The target is the DUF2922 domain-containing protein from Lactobacillaceae.

Target sequence: MKHLELIYRNSDSKLTTLRLTYAQENLTEAATKKAMQDIAALKMFDNNGVNPYVEPVAARYVETNTDPIFDTRSAS
Starting nanobody binder, numbered sequentially along the chain: QVQLVETGGGLVQPGGSLRLSCTASGFTGKIDLATWYRQAPGKQRELVAVIIEKDGRINYTDSVRGRFTISRDNTKNMVYLQMNSLKPEDTAVYYCNVFGSGSWGQGTQVTVSS

This is the structural model for those sequences.
């Protein structure tokens, strides 16, 4: 299953990833960047005074595939 | 396809309250990032409120802080905006958005007029 990662630079110049478990596959760059910029403008500082969502850096789809050899959990 | 439907708008006097609801039908995951925007005539759409599941963080634009409350119910794929102490400047079409849905609904009109 694909998920979406929104990657921001935080107010300490470190990267922060906001992960969304559902995303439509056809999101445009313009709509995605605008939404990320809108969130950045709210200045959502945490308890340590760090705003994790300052500068949009990237947005990407991520898909993880597994090919099990066996897995006894799925039998229950 | 995710479809967003906003309800709960209407005509109300200054000081009144409305509760907006947003249904995200066809959504198959947890709502991780939900927003409310509004657009007044002749103005650009502006972000009003955001809720982020990752850390339960909520924030509002300054003009509505203390008057509006965003919430969600992931078991029903619903997003809400409780609007109290409404002012004429809150008059707008209100849109919800669940980030990653790729869609906007048709919005719900809120009119605050004496």
């Amino acid at each position: 299953m694909k998920h979406l990662e929104l990657i921001y630079r935080n107010s300490d110049s470190k990267l922060t990833t906001l992960r969304l478990t559902y995303a439509q596959e056809n999101l445009t760059e313009a709509a995605t960047k605008k939404a990320m910029q809108d969130i950045a403008a709210l200045k959502m500082f945490d308890n340590n005074g760090v705003n994790p969502y300052v500068e949009p850096v990237a947005a990407r789809y991520v898909e993880t595939n597994t090919d099990p050899i066996f897995d006894t959990r799925s039998a229950s | 396809q995710v479809q967003l439907v906003e309800t709960g708008g209407g005509l109300v006097q200054p000081g009144g309250s409305l509760r907006l609801s947003c249904t995200a039908s066809g959504f198959t995951g947890k709502i991780d990032l939900a927003t409310w925007y509004r657009q007044a005539p002749g103005k650009q759409r502006e972000l009003v409120a955001v809720i982020i599941e990752k850390d339960g963080r909520i924030n509002y634009t300054d003009s509505v802080r203390g008057r509006f409350t965003i919430s969600r119910d992931n078991t029903k794929n619903m997003v809400y905006l409780q609007m109290n102490s409404l002012k004429p400047e809150d008059t707008a079409v209100y849109y919800c958005n669940v980030f990653g849905s790729g869609s906007w609904g048709q919005g719900t009109q809120v009119t605050v007029s004496s």

Everything said here about structures and outcomes is computed, not measured: likely, but unverified.

The starting nanobody is the first working design. What happens if its first binding loop (CDR1) takes p.Leu33Ile while its third (CDR3) takes p.Phe99Ile and p.Gly102His? The modelled interface stays about the same, so the working design is kept. Binder Leu33 packs on target Ile39, whereas Ile33 rests on Leu18 and Leu20. Phe99 covers Leu6, Leu20, Thr32 and Ala35, but Ile99 keeps only Leu20. His102 adds contacts with Leu27, Thr28 and Ala31, and its backbone hydrogen-bonds to Gln24. Perhaps these gains offset the smaller side chain at 99.

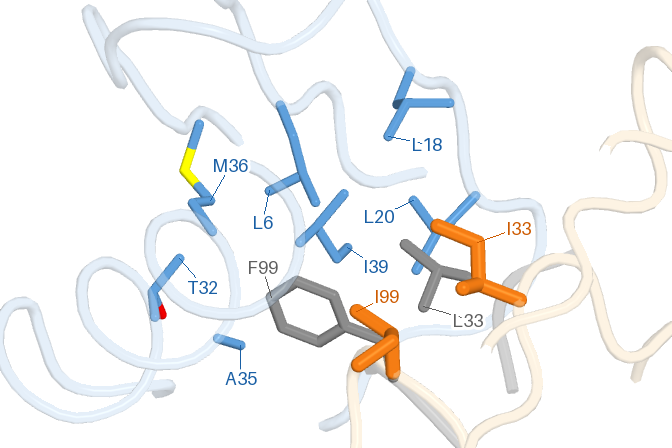
Close-up of p.Phe99Ile and p.Leu33Ile, with the old side chains gray, the new ones orange and target residues Leu6, Leu18, Leu20, Thr32, Ala35, Met36 and Ile39 blue. Each close-up shows one of several predicted models, with close polar atoms joined by dashes; the text goes by what most predictions agree on, which may be fewer bonds.

Can a slightly longer acid do more than a short one? This trial combines p.Asp32Glu in CDR1 with p.Ile52Met and p.Asp55Glu in the second loop, CDR2. The modelled interface improves, and all three are carried forward. Asp32 already hydrogen-bonds to the backbone and side chain of target Thr21; Glu32 keeps those bonds and adds one to the backbone of Tyr22. Met52 holds the same neighbours as Ile52: Leu18, Met44 and Tyr53. Glu55 now packs on Leu18, which Asp55 does not. The extra length of glutamate plausibly helps, though the trial cannot separate the three substitutions.

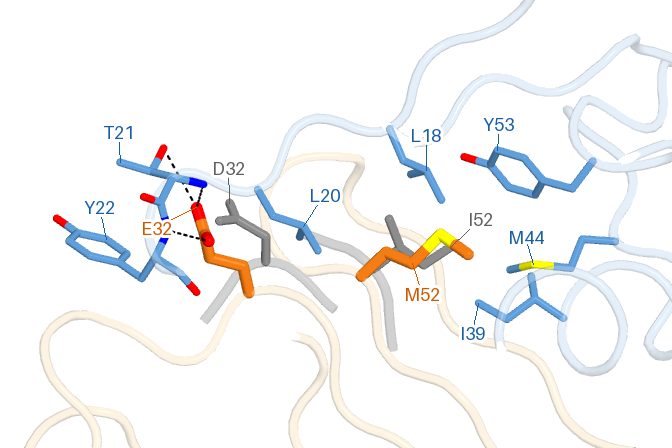
Close-up of p.Asp32Glu and p.Ile52Met, with target residues Leu18, Leu20, Thr21, Tyr22, Ile39, Met44 and Tyr53.

Would a greasier CDR3 suit this surface? The substitutions are p.Phe99Ile and p.Ser101Leu, with p.Lys30Ser in CDR1. The modelled interface deteriorates, and the working design stands. The binder shifts on the target: Phe99 leaves a broad patch around Leu6, Leu20 and Ala35, and Ile99 lands on Asp38 and Ile39 instead. Leu101 gains Leu27 and Ala35, but Glu32 loses its bond to Tyr22. That lost polar contact may matter, though the shift blurs any single cause.

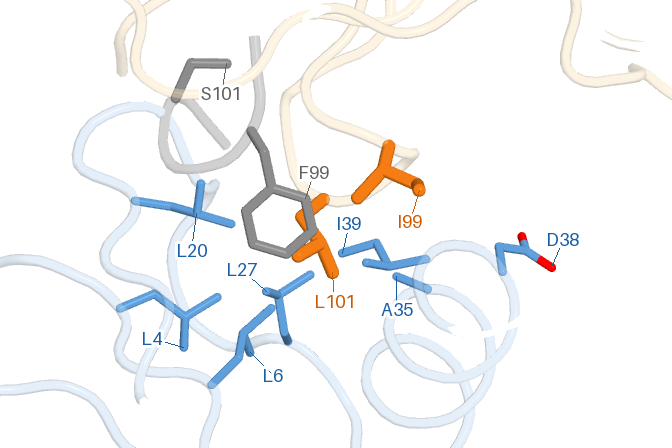
Close-up of p.Phe99Ile and p.Ser101Leu, the old binder laid onto the new pose, with target residues Leu4, Leu6, Leu20, Leu27, Ala35, Asp38 and Ile39.

What if CDR1 receives a long, charged side chain through p.Leu33Arg, alongside p.Gly29Ser? The modelled interface deteriorates greatly, and neither substitution is kept. In the working design, Leu33 sits against target Leu20 and Ile39, two greasy residues, while Gly29 only grazes Tyr22. The model finds no dependable placement for the variant, so there are no new contacts to compare. A likely reason is that arginine's charge is poorly suited to that greasy spot.

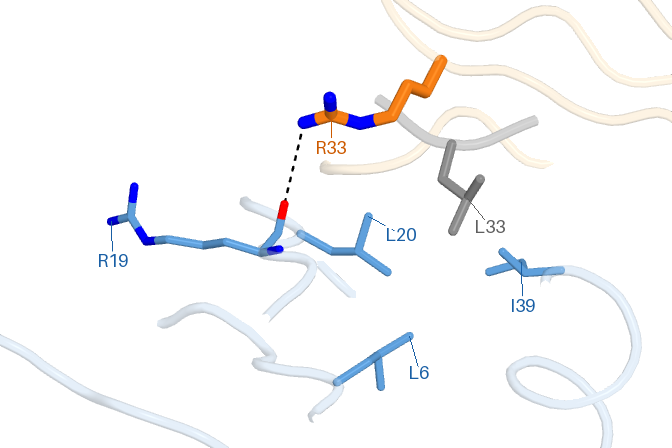
Close-up of p.Leu33Arg, with target residues Leu6, Arg19, Leu20 and Ile39.

Could an acid near Tyr22 make up for losing one in CDR2? Here p.Gly29Glu is combined with p.Glu55Val and p.Ile58Tyr. The modelled interface deteriorates, so the working design remains. Glu29 does pack on target Tyr22, but Lys30 and Glu32 lose their packing there, and Glu32 loses its bond to that residue's backbone. Val55 gives up Leu18, and Tyr58 gains nothing firm. One inference is that the bulkier Glu29 crowds its neighbours off Tyr22.

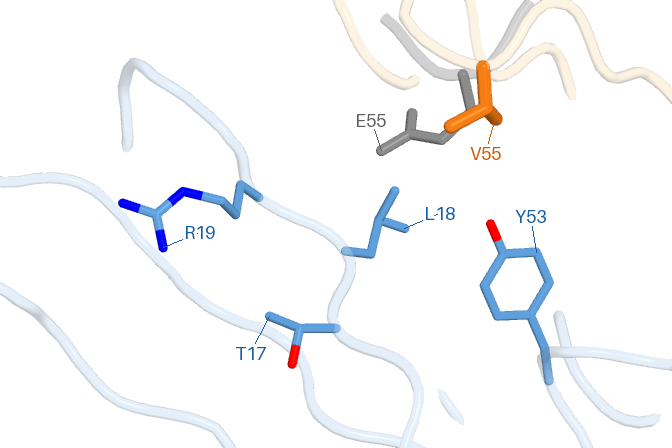
Close-up of p.Glu55Val, with target residues Thr17, Leu18, Arg19 and Tyr53.

Is methionine, long and flexible, a fair replacement in CDR2? The trial pairs p.Glu55Met with p.Ile58Met. The modelled interface deteriorates, and both are dropped. Glu55 had packed on target Leu18 and Ile58 had lightly touched Met44; neither methionine makes a lasting contact. Elsewhere, Leu47 loses Ile39, and Arg57 loses both its packing on Tyr53 and its hydrogen bond to it. The contacts show what is lost, but not which substitution causes it.

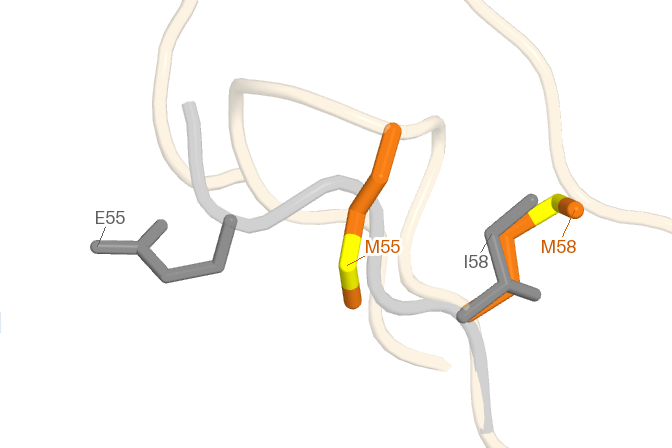
Close-up of p.Glu55Met and p.Ile58Met, the old binder laid onto the new pose, with no target residue near enough to be drawn.

Does p.Glu55Met fare differently beside p.Phe99Leu in CDR3? The modelled interface deteriorates greatly, and the working design is unchanged. This time Met55 does pack, on target Leu18 and Phe45. Phe99, however, spans Leu4, Leu6, Leu20, Leu27, Thr32 and Ala35, while Leu99 keeps only Leu27. The binder also shifts, and Glu32 loses a hydrogen bond to Thr21. The smaller side chain at 99 probably covers less surface, but its share of the loss is not isolated.

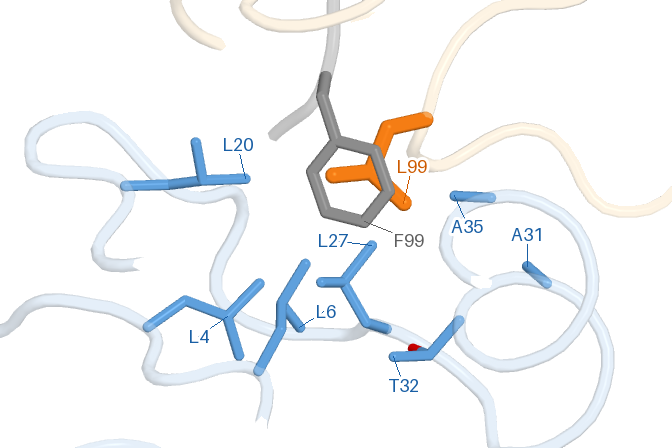
Close-up of p.Phe99Leu, with target residues Leu4, Leu6, Leu20, Leu27, Ala31, Thr32 and Ala35.

If p.Lys30Ser and p.Phe99Ile return, now with p.Asn59Asp in CDR2, what should we expect? The modelled interface improves, and this trio joins the working design. The contacts do not explain why. Ser30 only grazes target Tyr22, where Lys30 had packed; Ile99 touches Leu6, Leu20, Ala35 and Ile39 lightly; Asp59 keeps Met44 but loses Asn59's bond to the backbone of Leu42. Met52 gains Ile39, yet Lys54 comes close to Arg19, a like charge. Contact area alone is clearly an incomplete guide.

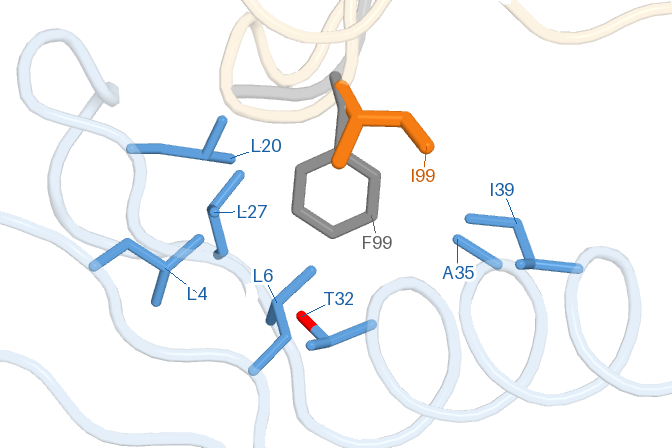
Close-up of p.Phe99Ile, with target residues Leu4, Leu6, Leu20, Leu27, Thr32, Ala35 and Ile39.

Position 30 can be charged again, and a glycine in CDR3 made rigid: what do p.Ser30Arg and p.Gly102Pro do together? The modelled interface deteriorates greatly, and both are rejected. Arg30 gains packing on target Tyr22, where Ser30 had little. Pro102 exchanges a light touch on Leu27 for one on Gln24, and Leu47 loses Ile39. Proline's stiffness may disturb the loop, though the trial does not isolate it.

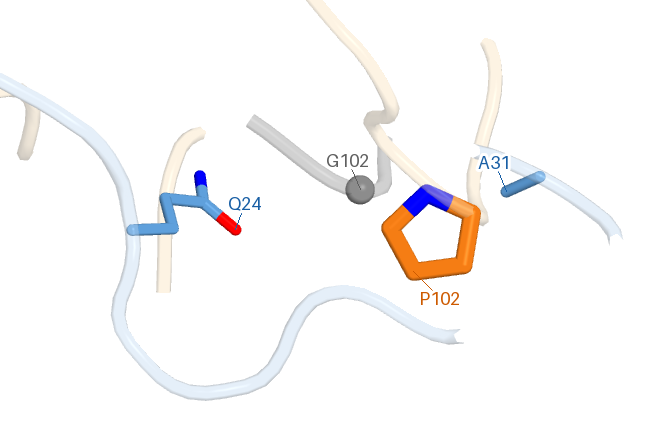
Close-up of p.Gly102Pro, the old binder laid onto the new pose, with target residues Gln24 and Ala31.

Can a greasy side chain stand in for arginine in CDR2? Here p.Arg57Leu accompanies p.Ser30Lys. The modelled interface deteriorates, and the working design holds. Arg57 packs on target Met44, Pro52 and Tyr53 and hydrogen-bonds to Tyr53. Leu57 retains Met44 and Tyr53 but loses Pro52 and the bond, which its side chain cannot make. That may explain part of the loss; Lys30, meanwhile, finds no steady contact.

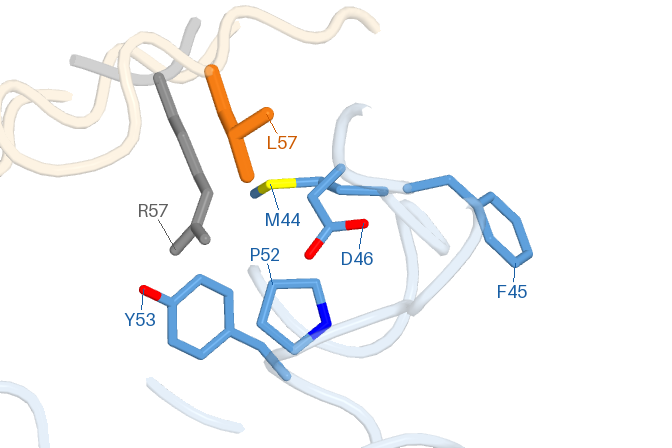
Close-up of p.Arg57Leu, with target residues Met44, Phe45, Asp46, Pro52 and Tyr53.

Do two small serines matter if they hardly touch the target? The trial swaps both for glycine: p.Ser30Gly in CDR1 and p.Ser101Gly in CDR3. The modelled interface deteriorates, so both serines stay. Ser30 loses its faint touch on target Tyr22, while Gly101 still brushes Gln24 as Ser101 did. Such small changes do not account for the result; glycine's added flexibility is one possible reason.

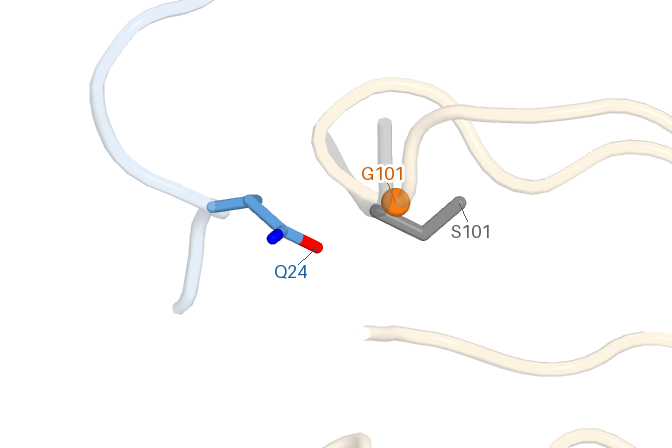
Close-up of p.Ser101Gly, with target residue Gln24.

What does a larger, aromatic residue do at position 33? This trial tests p.Leu33Tyr with p.Thr28Val. The modelled interface deteriorates, and neither is adopted. Tyr33 keeps target Leu20 and adds Leu18, and Val50 gains Met44, but Leu47 loses Ile39. Val28 grazes Tyr22 just as Thr28 did. Tyrosine's extra bulk may disturb the neighbouring fit despite its own added contact.

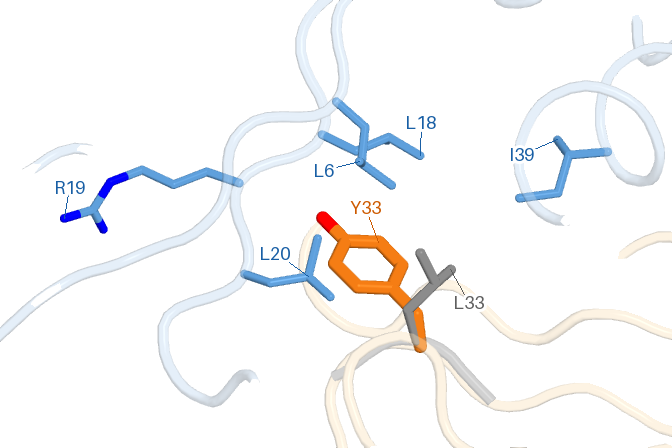
Close-up of p.Leu33Tyr, with target residues Leu6, Leu18, Arg19, Leu20 and Ile39.

Might more polar groups help around target Tyr22 and Gln24? The substitutions are p.Phe27Gln in CDR1 with p.Gly100Asn and p.Gly102Tyr in CDR3. The modelled interface deteriorates greatly, and all three are discarded. Gln27 only brushes Tyr22, on which Phe27 had packed. Asn100 trades Gly100's backbone-to-backbone bond with Gln24 for a side-chain bond to the backbone of Tyr22, while Tyr102 packs on Gln24 and Asn26. Losing an aromatic partner for Tyr22 is one plausible cost among several.

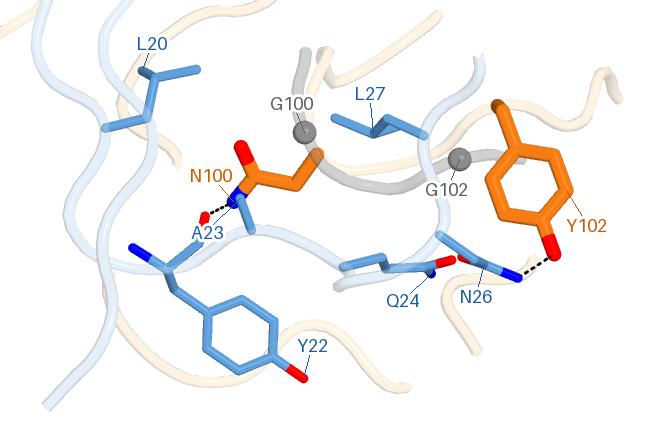
Close-up of p.Gly100Asn and p.Gly102Tyr, with target residues Leu20, Tyr22, Ala23, Gln24, Asn26 and Leu27.

Two substitutions seen earlier now meet for the first time: p.Leu33Ile and p.Ser101Leu. How do they do together? The modelled interface improves, and both enter the working design. Ile33 keeps target Leu20 and adds Leu18; Leu101 still only grazes Gln24, now with Tyr22. Lys54 no longer sits close to Arg19. Better greasy packing by Ile33 may contribute, but the pair is not separated.

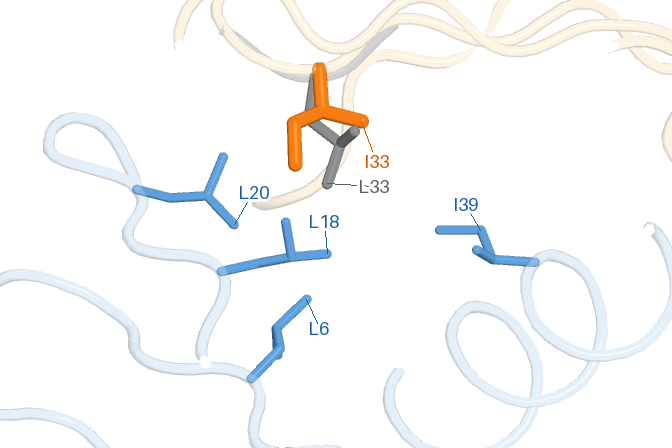
Close-up of p.Leu33Ile, with target residues Leu6, Leu18, Leu20 and Ile39.

Does isoleucine do any better than leucine in place of Arg57? Here p.Arg57Ile comes with p.Ser30Gly and p.Leu101Lys. The modelled interface deteriorates greatly, and the working design is retained. Ile57 keeps only target Tyr53, losing Met44, Pro52 and the hydrogen bond. Lys101 bonds to the backbone of Tyr22, but Phe27 loses its packing there and Glu32 loses a bond to Thr21. As with leucine, a side chain unable to hydrogen-bond may be part of the problem.

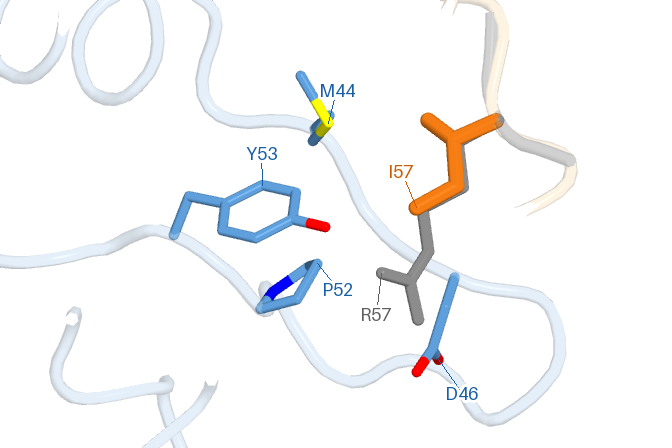
Close-up of p.Arg57Ile, with target residues Met44, Asp46, Pro52 and Tyr53.

Can the greasy contacts be reshaped by p.Phe27Trp, p.Met52Val and p.Glu55Leu? The modelled interface deteriorates greatly, and none is kept. In the working design, Phe27 packs on target Tyr22, Met52 on Leu18, Ile39, Met44 and Tyr53, and Glu55 on Leu18. The variant has no reliable placement, so its contacts cannot settle the cause. Valine may simply be too short to replace methionine's reach.

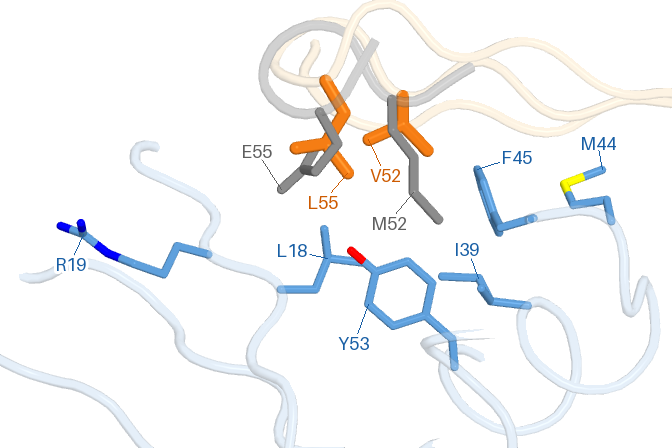
Close-up of p.Met52Val and p.Glu55Leu, with target residues Leu18, Arg19, Ile39, Met44, Phe45 and Tyr53.

What if tyrosine replaces two acids, through p.Glu32Tyr and p.Asp59Tyr? The modelled interface deteriorates greatly, and both acids stay. Glu32 packs on target Leu20, Thr21 and Tyr22 and hydrogen-bonds to Thr21 and to the backbone of Tyr22; Asp59 packs on Met44. Again the model gives no trustworthy placement. Tyrosine lacks glutamate's negative charge, which may matter at 32, but the double change leaves this open.

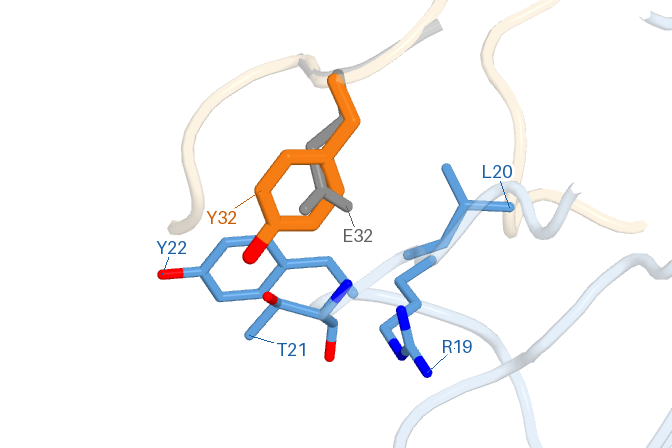
Close-up of p.Glu32Tyr, the variant laid onto the earlier design's pose, with target residues Arg19, Leu20, Thr21 and Tyr22.

And if position 32 becomes a large aromatic, p.Glu32Trp, while CDR3 takes p.Leu101Arg? The modelled interface deteriorates greatly, leaving the working design as it was. The binder shifts: Trp32 packs on target Leu4, Gln24 and Leu27, abandoning Glu32's bonds to Thr21 and Tyr22. Arg101 finds no steady contact, Phe27 leaves Tyr22, and Tyr37 loses its bond to Asp38. Tryptophan's bulk may help force the shift.

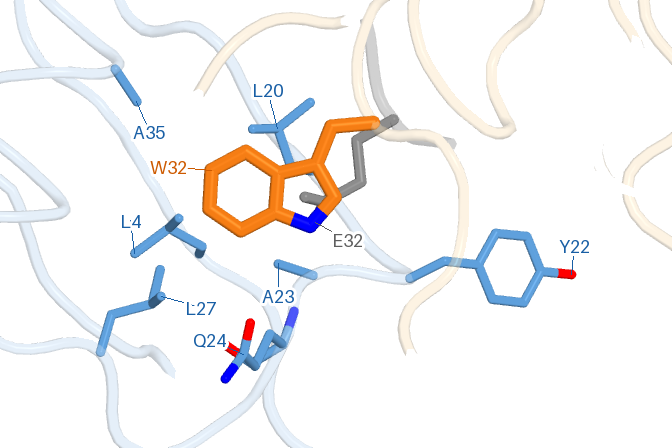
Close-up of p.Glu32Trp, the old binder laid onto the new pose, with target residues Leu4, Leu20, Tyr22, Ala23, Gln24, Leu27 and Ala35.

The best design overall is therefore the one that gained p.Leu33Ile and p.Ser101Leu on top of the earlier improvements. Its modelled interface is far better than the starting one, with moderate confidence.

Final binder sequence: QVQLVETGGGLVQPGGSLRLSCTASGFTGSIEIATWYRQAPGKQRELVAVIMEKEGRIDYTDSVRGRFTISRDNTKNMVYLQMNSLKPEDTAVYYCNVIGLGSWGQGTQVTVSS

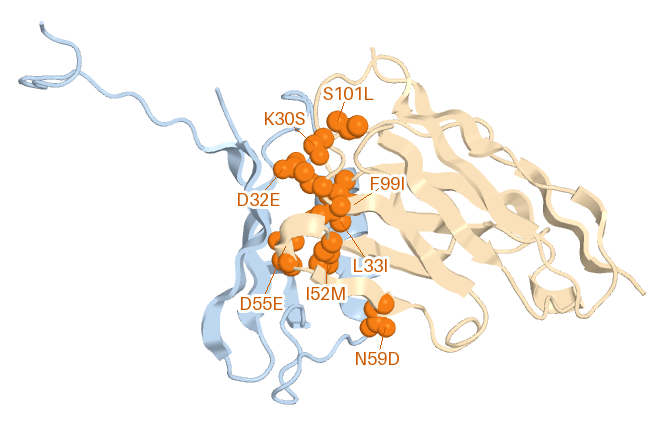
The whole final complex, target pale blue and binder pale orange, with the side chains that differ from the start as orange spheres.

What does this target want from a binder? The predictions favor an acid with reach at 32: Glu32 holds target Thr21 and Tyr22, and both aromatic replacements accompany large losses. At 33 they favor a compact greasy side chain against Leu18 and Leu20, not arginine or tyrosine. Phe27 suits Tyr22, Met52 spans the greasy patch from Leu18 to Tyr53, and Arg57 combines packing with a hydrogen bond to Tyr53. Glu55 is worth keeping, since valine, methionine and leucine all appear only in losing trials. Tyr37, Leu47 and Val50, never changed here, support the contacts with Asp38, Leu42 and Met44.

Other positions call for more caution. Ser30, Asp59, Ile99 and Leu101 belong to the best design, but Ile99 and Leu101 also appear in a losing combination, so their value depends on context. Gly100 offers a backbone bond to Gln24 that is best left alone, and proline or tyrosine at 102 is a risk. Because nearly every lesson comes from substitutions made together, each is a lead to test singly, not a rule.